Client: The target is a copper(I)-binding protein from Sphingomonadales, possibly one domain of it. Its site consists mostly of strands and adjoining loops.

Target sequence: MHKFLSVIFGGALLMALTACGQGDVLYVDEAVVNLSPVDGNPSSGYFDVHGGPEDVELVGVTSDDVVRLELHETVEENGVSVMQPVKSVPVPAGKTVSFEPGGKHLMIWGIGNGSISRGSLKMIFIFSNDDRIEFDAVVRKMGDPE

Starting antibody Fv: VH: QVQLQESGPGLVKPSETLSLTCTVSGFSITEYELHWVRQAPGKGLEWLGVINIVLTWRYNTPFTSRLTISVDTSKNQFSLKLSSVTAADTAVYYCARAVRGALDHWGQGTLVTVSS VL: EIVLTQSPDFQSVTPKEKVTITCRASQSVGFHLHWYQQKPDQSPKLLIKHASTLESGIPSRFSGSGSGTDFTLTINSLEAEDAATYYCQQNYDGLQTFGQGTKLEIK

This is the structural model for those sequences.
Amino acid sequence: MHKFLSVIFGGALLMALTACGQGDVLYVDEAVVNLSPVDGNPSSGYFDVHGGPEDVELVGVTSDDVVRLELHETVEENGVSVMQPVKSVPVPAGKTVSFEPGGKHLMIWGIGNGSISRGSLKMIFIFSNDDRIEFDAVVRKMGDPE
Amino acid sequence: QVQLQESGPGLVKPSETLSLTCTVSGFSITEYELHWVRQAPGKGLEWLGVINIVLTWRYNTPFTSRLTISVDTSKNQFSLKLSSVTAADTAVYYCARAVRGALDHWGQGTLVTVSS
Amino acid sequence: EIVLTQSPDFQSVTPKEKVTITCRASQSVGFHLHWYQQKPDQSPKLLIKHASTLESGIPSRFSGSGSGTDFTLTINSLEAEDAATYYCQQNYDGLQTFGQGTKLEIK
Repeated sequence: MHKFLSVIFGGALLMALTACGQGDVLYVDEAVVNLSPVDGNPSSGYFDVHGGPEDVELVGVTSDDVVRLELHETVEENGVSVMQPVKSVPVPAGKTVSFEPGGKHLMIWGIGNGSISRGSLKMIFIFSNDDRIEFDAVVRKMGDPE
Repeated sequence: QVQLQESGPGLVKPSETLSLTCTVSGFSITEYELHWVRQAPGKGLEWLGVINIVLTWRYNTPFTSRLTISVDTSKNQFSLKLSSVTAADTAVYYCARAVRGALDHWGQGTLVTVSS
Repeated sequence: EIVLTQSPDFQSVTPKEKVTITCRASQSVGFHLHWYQQKPDQSPKLLIKHASTLESGIPSRFSGSGSGTDFTLTINSLEAEDAATYYCQQNYDGLQTFGQGTKLEIK
């Protein structure tokens, strides 16, 4: 009674939803990966996190089909934009936290050819309350419409 | 091409249920947040509610007891029901899609008049 | 509930002039604020998203600025077709809200 099954989008599996109703549910959506055109350079990832009934922190993101994945943010120091890694991102209850260019983002190294060819990358979002949310990010190539 | 279109009766009697359907094309309703917004004649925009990709909802506070937003994924449609209507519910009703929180596409709107 | 207060409620303006409309939030919304244009008998149209990002297809005379609680929509050289009502909207809170609107008309 105390575990939820995350909905897996993609049409392959429908599970009974225990969170169908009014209220805040922790979830991730609109995830995209902008593929680096240069080998060895990281790709960037963006998404929205929607806070559930309690404050949590996003503490990590993983994928079985990447070499390395890090949380970063862009800050301005003396008029210069500087990217830096962060260990976690607060997600207040009921609030939206966006990852977007010029702000918070994922740095992603070594995306597998299968994910690139398929056009999607499965990511697992890990929170401070031990929730794990799976979401398939759309993989975009340079020049693709956003 | 992304399109949304509202449909439903334009006249509803007081105390009955207002019922509207939004039919979308060019995207799947399971991929984005879906909103209803209304506008009484000569007035501003009023947010009614949203249904998200995990099929949970939030309704604007005055409507929590009267409003139902639902989806039909097989028809790529989502719906609005507003029970116990009064003349104050006369408005143009819009459906809209959100992309990263911004309502980037709106339906044309449909006027619903609540009158005896 | 996050209340968005726009100023002014109404403004009569001359073509080619710069127009500034403000939106003030009752608490910080970060950059989760968007601007819409609504012409008479039309649906709203997204102009600016995330405080300052111009939506595709919107003329460059429109710009947005601000973060937190104070936001501004600017029209640098007003065109006659810009006569409309303008709304701000926040999505930081799951209970979303619109400003009351600012009506612009041409002298």

Consultant: Every structure and outcome here is computed, not measured. H: and L: mark the antibody's heavy and light chains, target residues have no prefix, and numbering is sequential along each chain.

Client: What does H:I53->Y/L:Y92->S do?

Consultant: Predicted affinity falls sharply from the start. Originally, H:I53 rests against Y27 and D29, and L:Y92 against K95. The variant has no reliable pose, and neither mutation can be blamed alone.

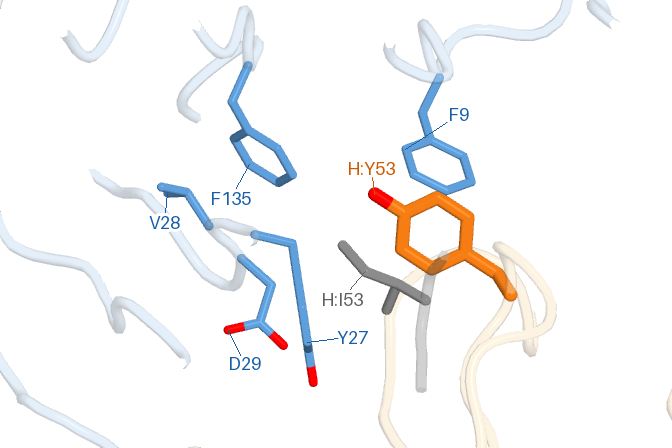
H:I53->Y overlaid on the earlier pose near Y27, D29 and F135, with the old side chain gray, the new orange and target residues blue. Only one of the repeated predictions is pictured each time, with dashes for its possible hydrogen bonds; a bond that most other predictions lack is treated as absent in the text.

Client: And H:T56->V/H:W57->T?

Consultant: A large predicted gain makes this the incumbent, our best so far. Position H:56 still touches V25. Tryptophan's packing along C20, G21 and Q22 gives way to a backbone hydrogen bond with G23, the pose shifts, and L:H32 bonds to S98. A smaller H:57 may let the backbones meet, though the mutations aren't separated.

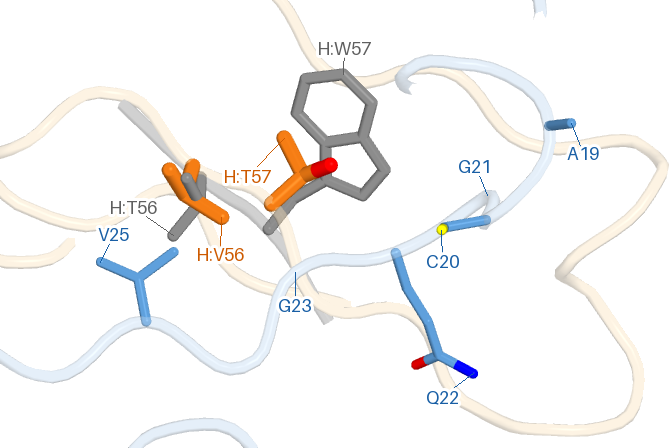
H:T56->V/H:W57->T beside C20, G21, Q22, G23 and V25.

Client: What about H:I53->L/L:H32->S?

Consultant: It is predicted to destabilize the complex severely. The incumbent's H:I53 meets Y27 and D29, while L:H32 meets T96 and S98. Those fits may depend on shape, but no dependable pose shows what changes.

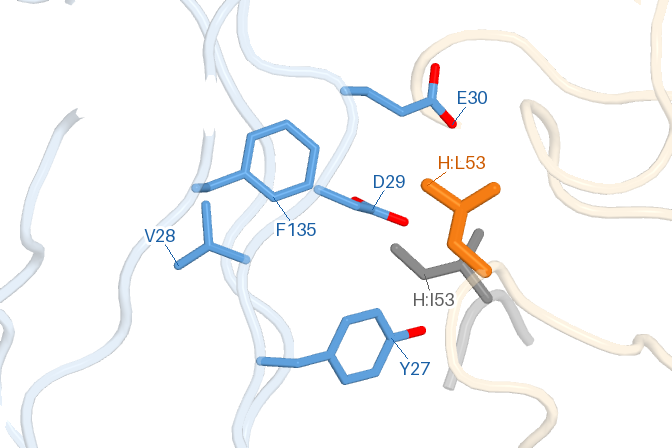
H:I53->L near Y27, D29 and F135.

Client: H:E33->W?

Consultant: Predicted affinity falls steeply. The glutamate hydrogen-bonds to Y27 despite sitting near the similarly charged D29. Tryptophan may be too bulky here, although its placement is uncertain.

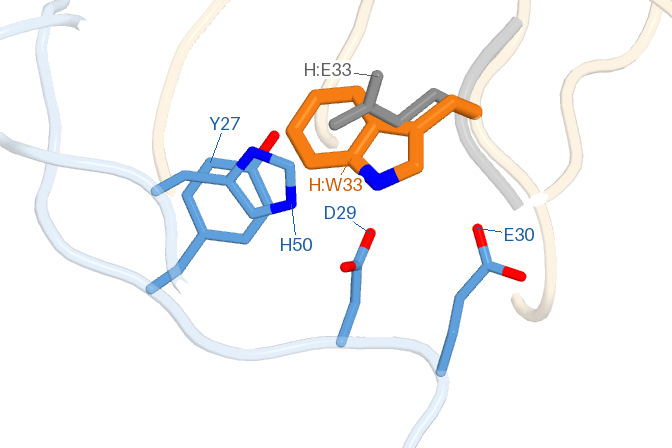
H:E33->W overlaid on the earlier pose near Y27, D29 and H50.

Client: How does H:V99->W/L:N91->H fare?

Consultant: It brings a large predicted loss. H:V99 only grazes E30, and L:N91 makes a backbone hydrogen bond with T96. Both replacements are larger, but without a trustworthy pose, crowding is a guess.

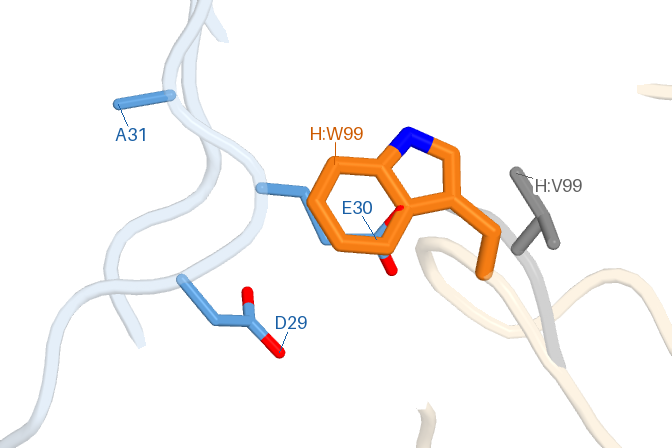
H:V99->W overlaid on the earlier pose near D29, E30 and A31.

Client: And H:E33->Y/H:V54->L?

Consultant: This design is predicted to destabilize the complex greatly. Both original residues contact Y27, and the new arrangement is unresolved. An aromatic at H:33 may again fit poorly, though the leucine could contribute.

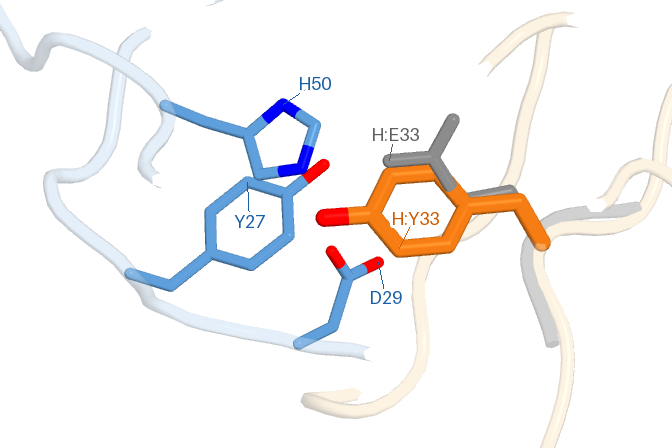
H:E33->Y overlaid on the earlier pose near Y27, D29 and H50.

Client: What happens with L:G94->S?

Consultant: Predicted affinity rises, and this becomes the incumbent. Serine keeps the backbone bond to the target's G94 and adds a hydrogen bond to D24. That plausibly outweighs the lost packing of H:R100 on F47 and L:D93 on K95.

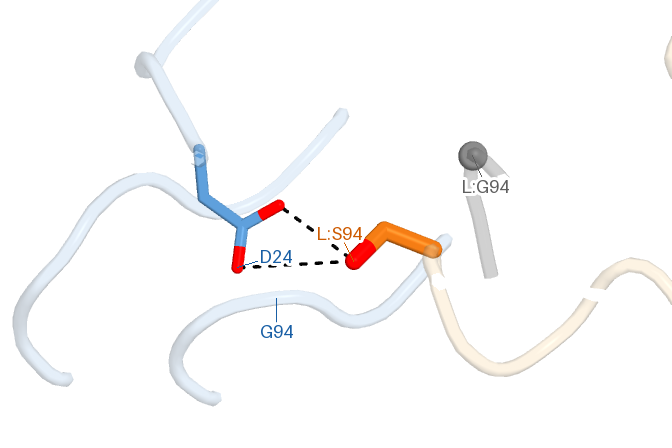
L:G94->S beside the target's D24 and G94.

Client: H:N52->R?

Consultant: That gives a predicted loss. Asparagine lies against Y27, whereas arginine forms a salt bridge with D29 in a shifted pose. Y27 gains H:L55 and H:V56 as partners but loses H:E33's hydrogen bond and H:I53's packing, apparently a poor exchange.

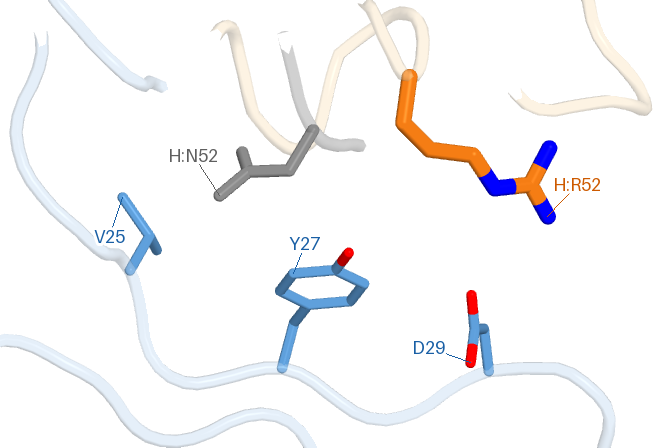
H:N52->R near V25, Y27 and D29.

Client: What about H:L55->D?

Consultant: Predicted affinity is about level, so the incumbent stays. Neither side chain consistently touches the target, which may explain the tolerance, although H:Y32 loses its packing against E30.

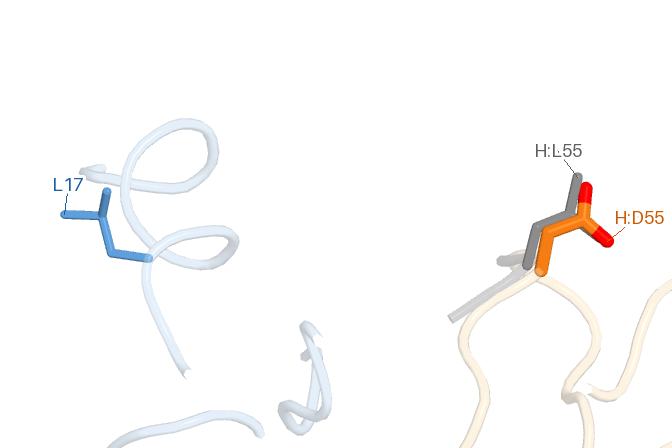
H:L55->D with the target's L17.

Client: And L:F31->H/L:Y92->H?

Consultant: The prediction is essentially unchanged, and neither mutation is kept. Either residue at L:31 merely brushes E100. Histidine at L:92 preserves the K95 packing and T96 backbone bond; its added hydrogen bond to T96 brings no evident benefit.

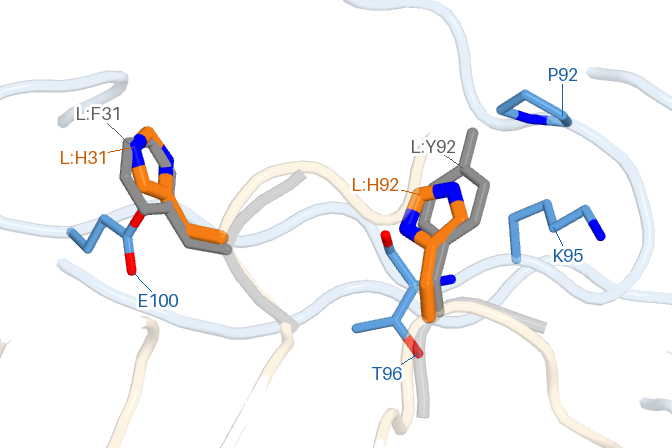
L:F31->H/L:Y92->H near K95, T96 and E100.

Client: How about H:T57->N/H:R100->L?

Consultant: Predicted affinity falls a long way. Leucine retains the E30 contacts but cannot reproduce arginine's salt bridge to D48 or its hydrogen bonds to the F47 and F99 backbones. The pose moves, and H:57 loses its bonds to G21 and G23, so both mutations may matter.

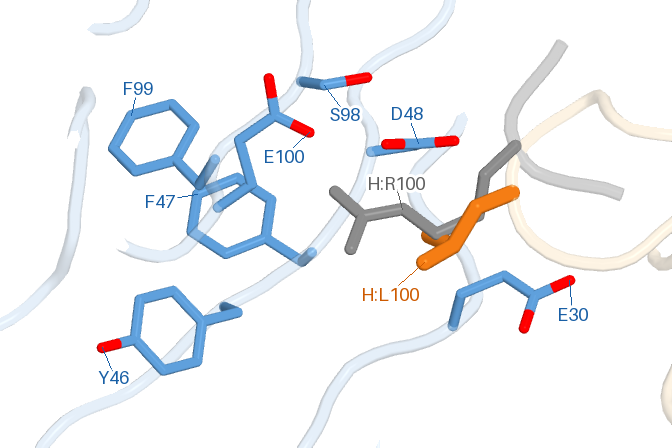
H:R100->L among E30, F47, D48 and F99.

Client: L:H32->Y/L:S94->T?

Consultant: The predicted loss is large. Tyrosine extends the packing from T96 to V97 and S98, and bonds to S98's backbone in place of histidine's bond to that residue. Threonine keeps serine's hydrogen bonds and adds packing. These contacts don't explain the result.

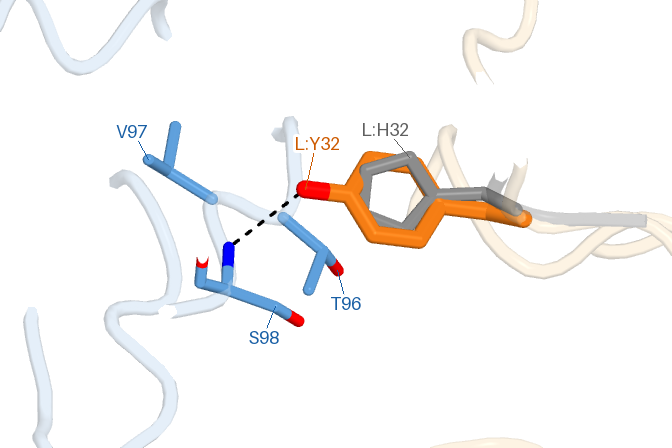
L:H32->Y beside T96, V97 and S98.

Client: What does H:R100->K/L:Y92->R do?

Consultant: It is predicted to destabilize the complex strongly, and no credible pose emerges. Lysine keeps the charge but lacks arginine's branched hydrogen-bonding tip, while arginine at L:92 could repel K95. Either explanation is tentative.

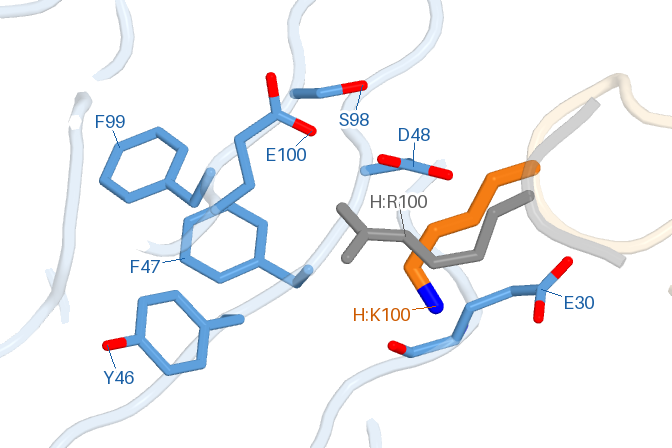
H:R100->K overlaid on the earlier pose near E30, F47, D48 and F99.

Client: And H:V56->T/H:V99->K?

Consultant: This pair is predicted to stabilize the complex and becomes the incumbent. H:56 returns to threonine, still against V25. Where valine hardly reaches E30, H:K99 forms a salt bridge with E146, despite the positive R140 nearby, and H:R100 regains its F47 packing. The bridge may help, but its effect isn't isolated.

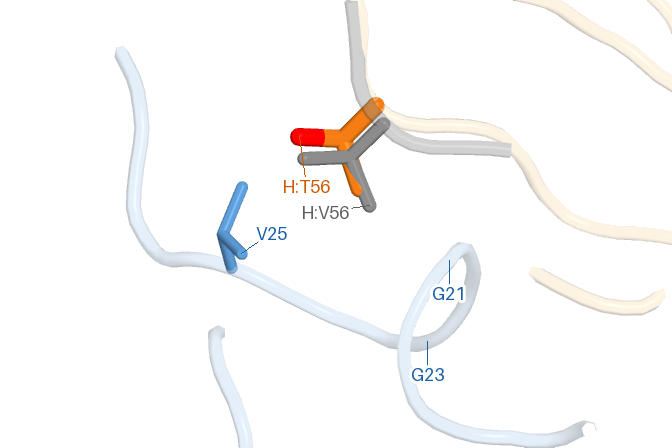
H:V56->T near G21, G23 and V25.

Client: H:N52->L?

Consultant: Predicted affinity falls sharply. Leucine still touches Y27, but the binder shifts, parting H:I53 from Y27 and D29, and H:Y32 from E30. New salt bridges from H:K99 to E30 and H:R100 to E100 apparently cannot compensate.

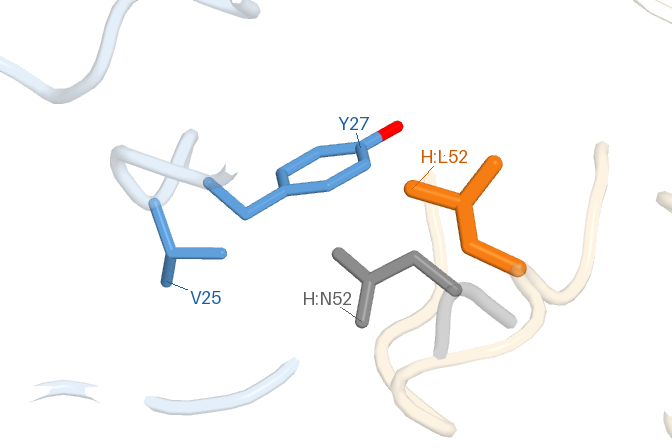
H:N52->L beside V25 and Y27.

Client: What about H:N52->E?

Consultant: A heavy predicted loss follows. Glutamate keeps the Y27 packing and adds a hydrogen bond, but H:E33 and H:I53 lose their hold on that tyrosine. Arginine, leucine and glutamate all shift the pose, suggesting that asparagine's compact fit matters more than charge.

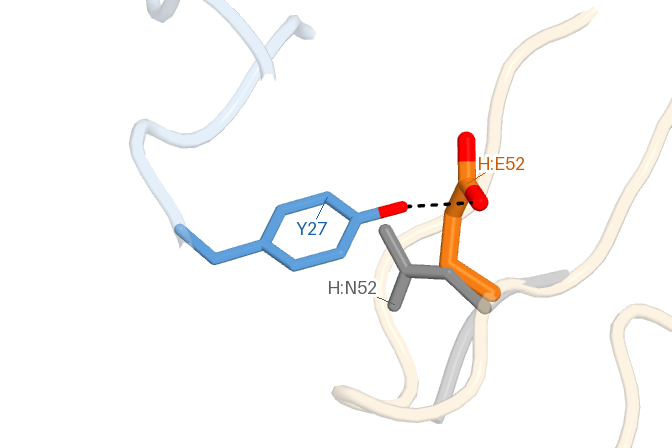
H:N52->E beside Y27, with the old binder overlaid on the new pose.

Client: And H:Y32->H?

Consultant: Predicted affinity holds roughly steady, leaving the incumbent in place. Packing against E30 becomes a hydrogen bond, perhaps offsetting the loss of H:I53's contact with Y27 and H:R100's backbone bond with E30.

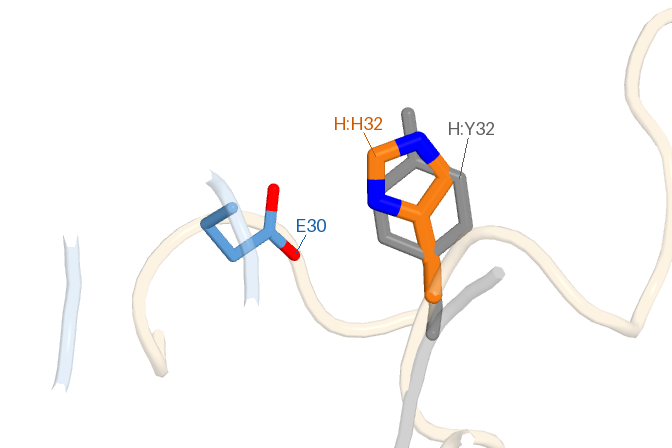
H:Y32->H beside E30.

Client: Which design ranks highest overall?

Consultant: The one carrying H:W57->T/H:V99->K/L:G94->S, with a large predicted gain over the start and a confidently modelled interface.

Its sequence: VH: QVQLQESGPGLVKPSETLSLTCTVSGFSITEYELHWVRQAPGKGLEWLGVINIVLTTRYNTPFTSRLTISVDTSKNQFSLKLSSVTAADTAVYYCARAKRGALDHWGQGTLVTVSS VL: EIVLTQSPDFQSVTPKEKVTITCRASQSVGFHLHWYQQKPDQSPKLLIKHASTLESGIPSRFSGSGSGTDFTLTINSLEAEDAATYYCQQNYDSLQTFGQGTKLEIK

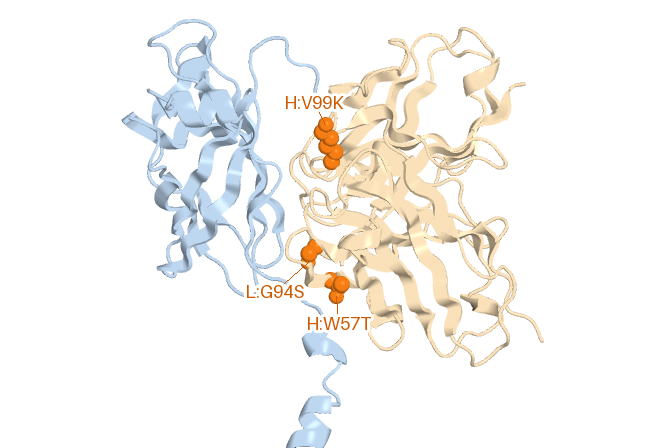
The final complex, with the target pale blue, the binder pale orange and side chains that differ from the start as orange spheres.

Client: So what does this target want from a binder?

Consultant: Around Y27, the predictions favor compact, polar H:N52, hydrogen-bonding H:E33, and branched, hydrophobic H:I53 and H:V54. They favor arginine at H:100, linking D48 with nearby backbone. Small residues suit the loop contacts, with H:T57 against G23's backbone and L:S94 offering D24 a hydroxyl. L:H32, L:N91 and L:Y92 hold T96, while H:R58, H:K99 and L:D93 pair with the opposite charges of D24, E146 and K95.

They tolerate aspartate at H:55 and histidine at H:32, L:31 and L:92. They disfavor larger residues at H:52, aromatics at H:33 and, on evidence from paired mutations only, replacing H:I53, H:R100 or L:H32. An extra contact is no guarantee of a predicted gain, especially when it unsettles the cluster around Y27.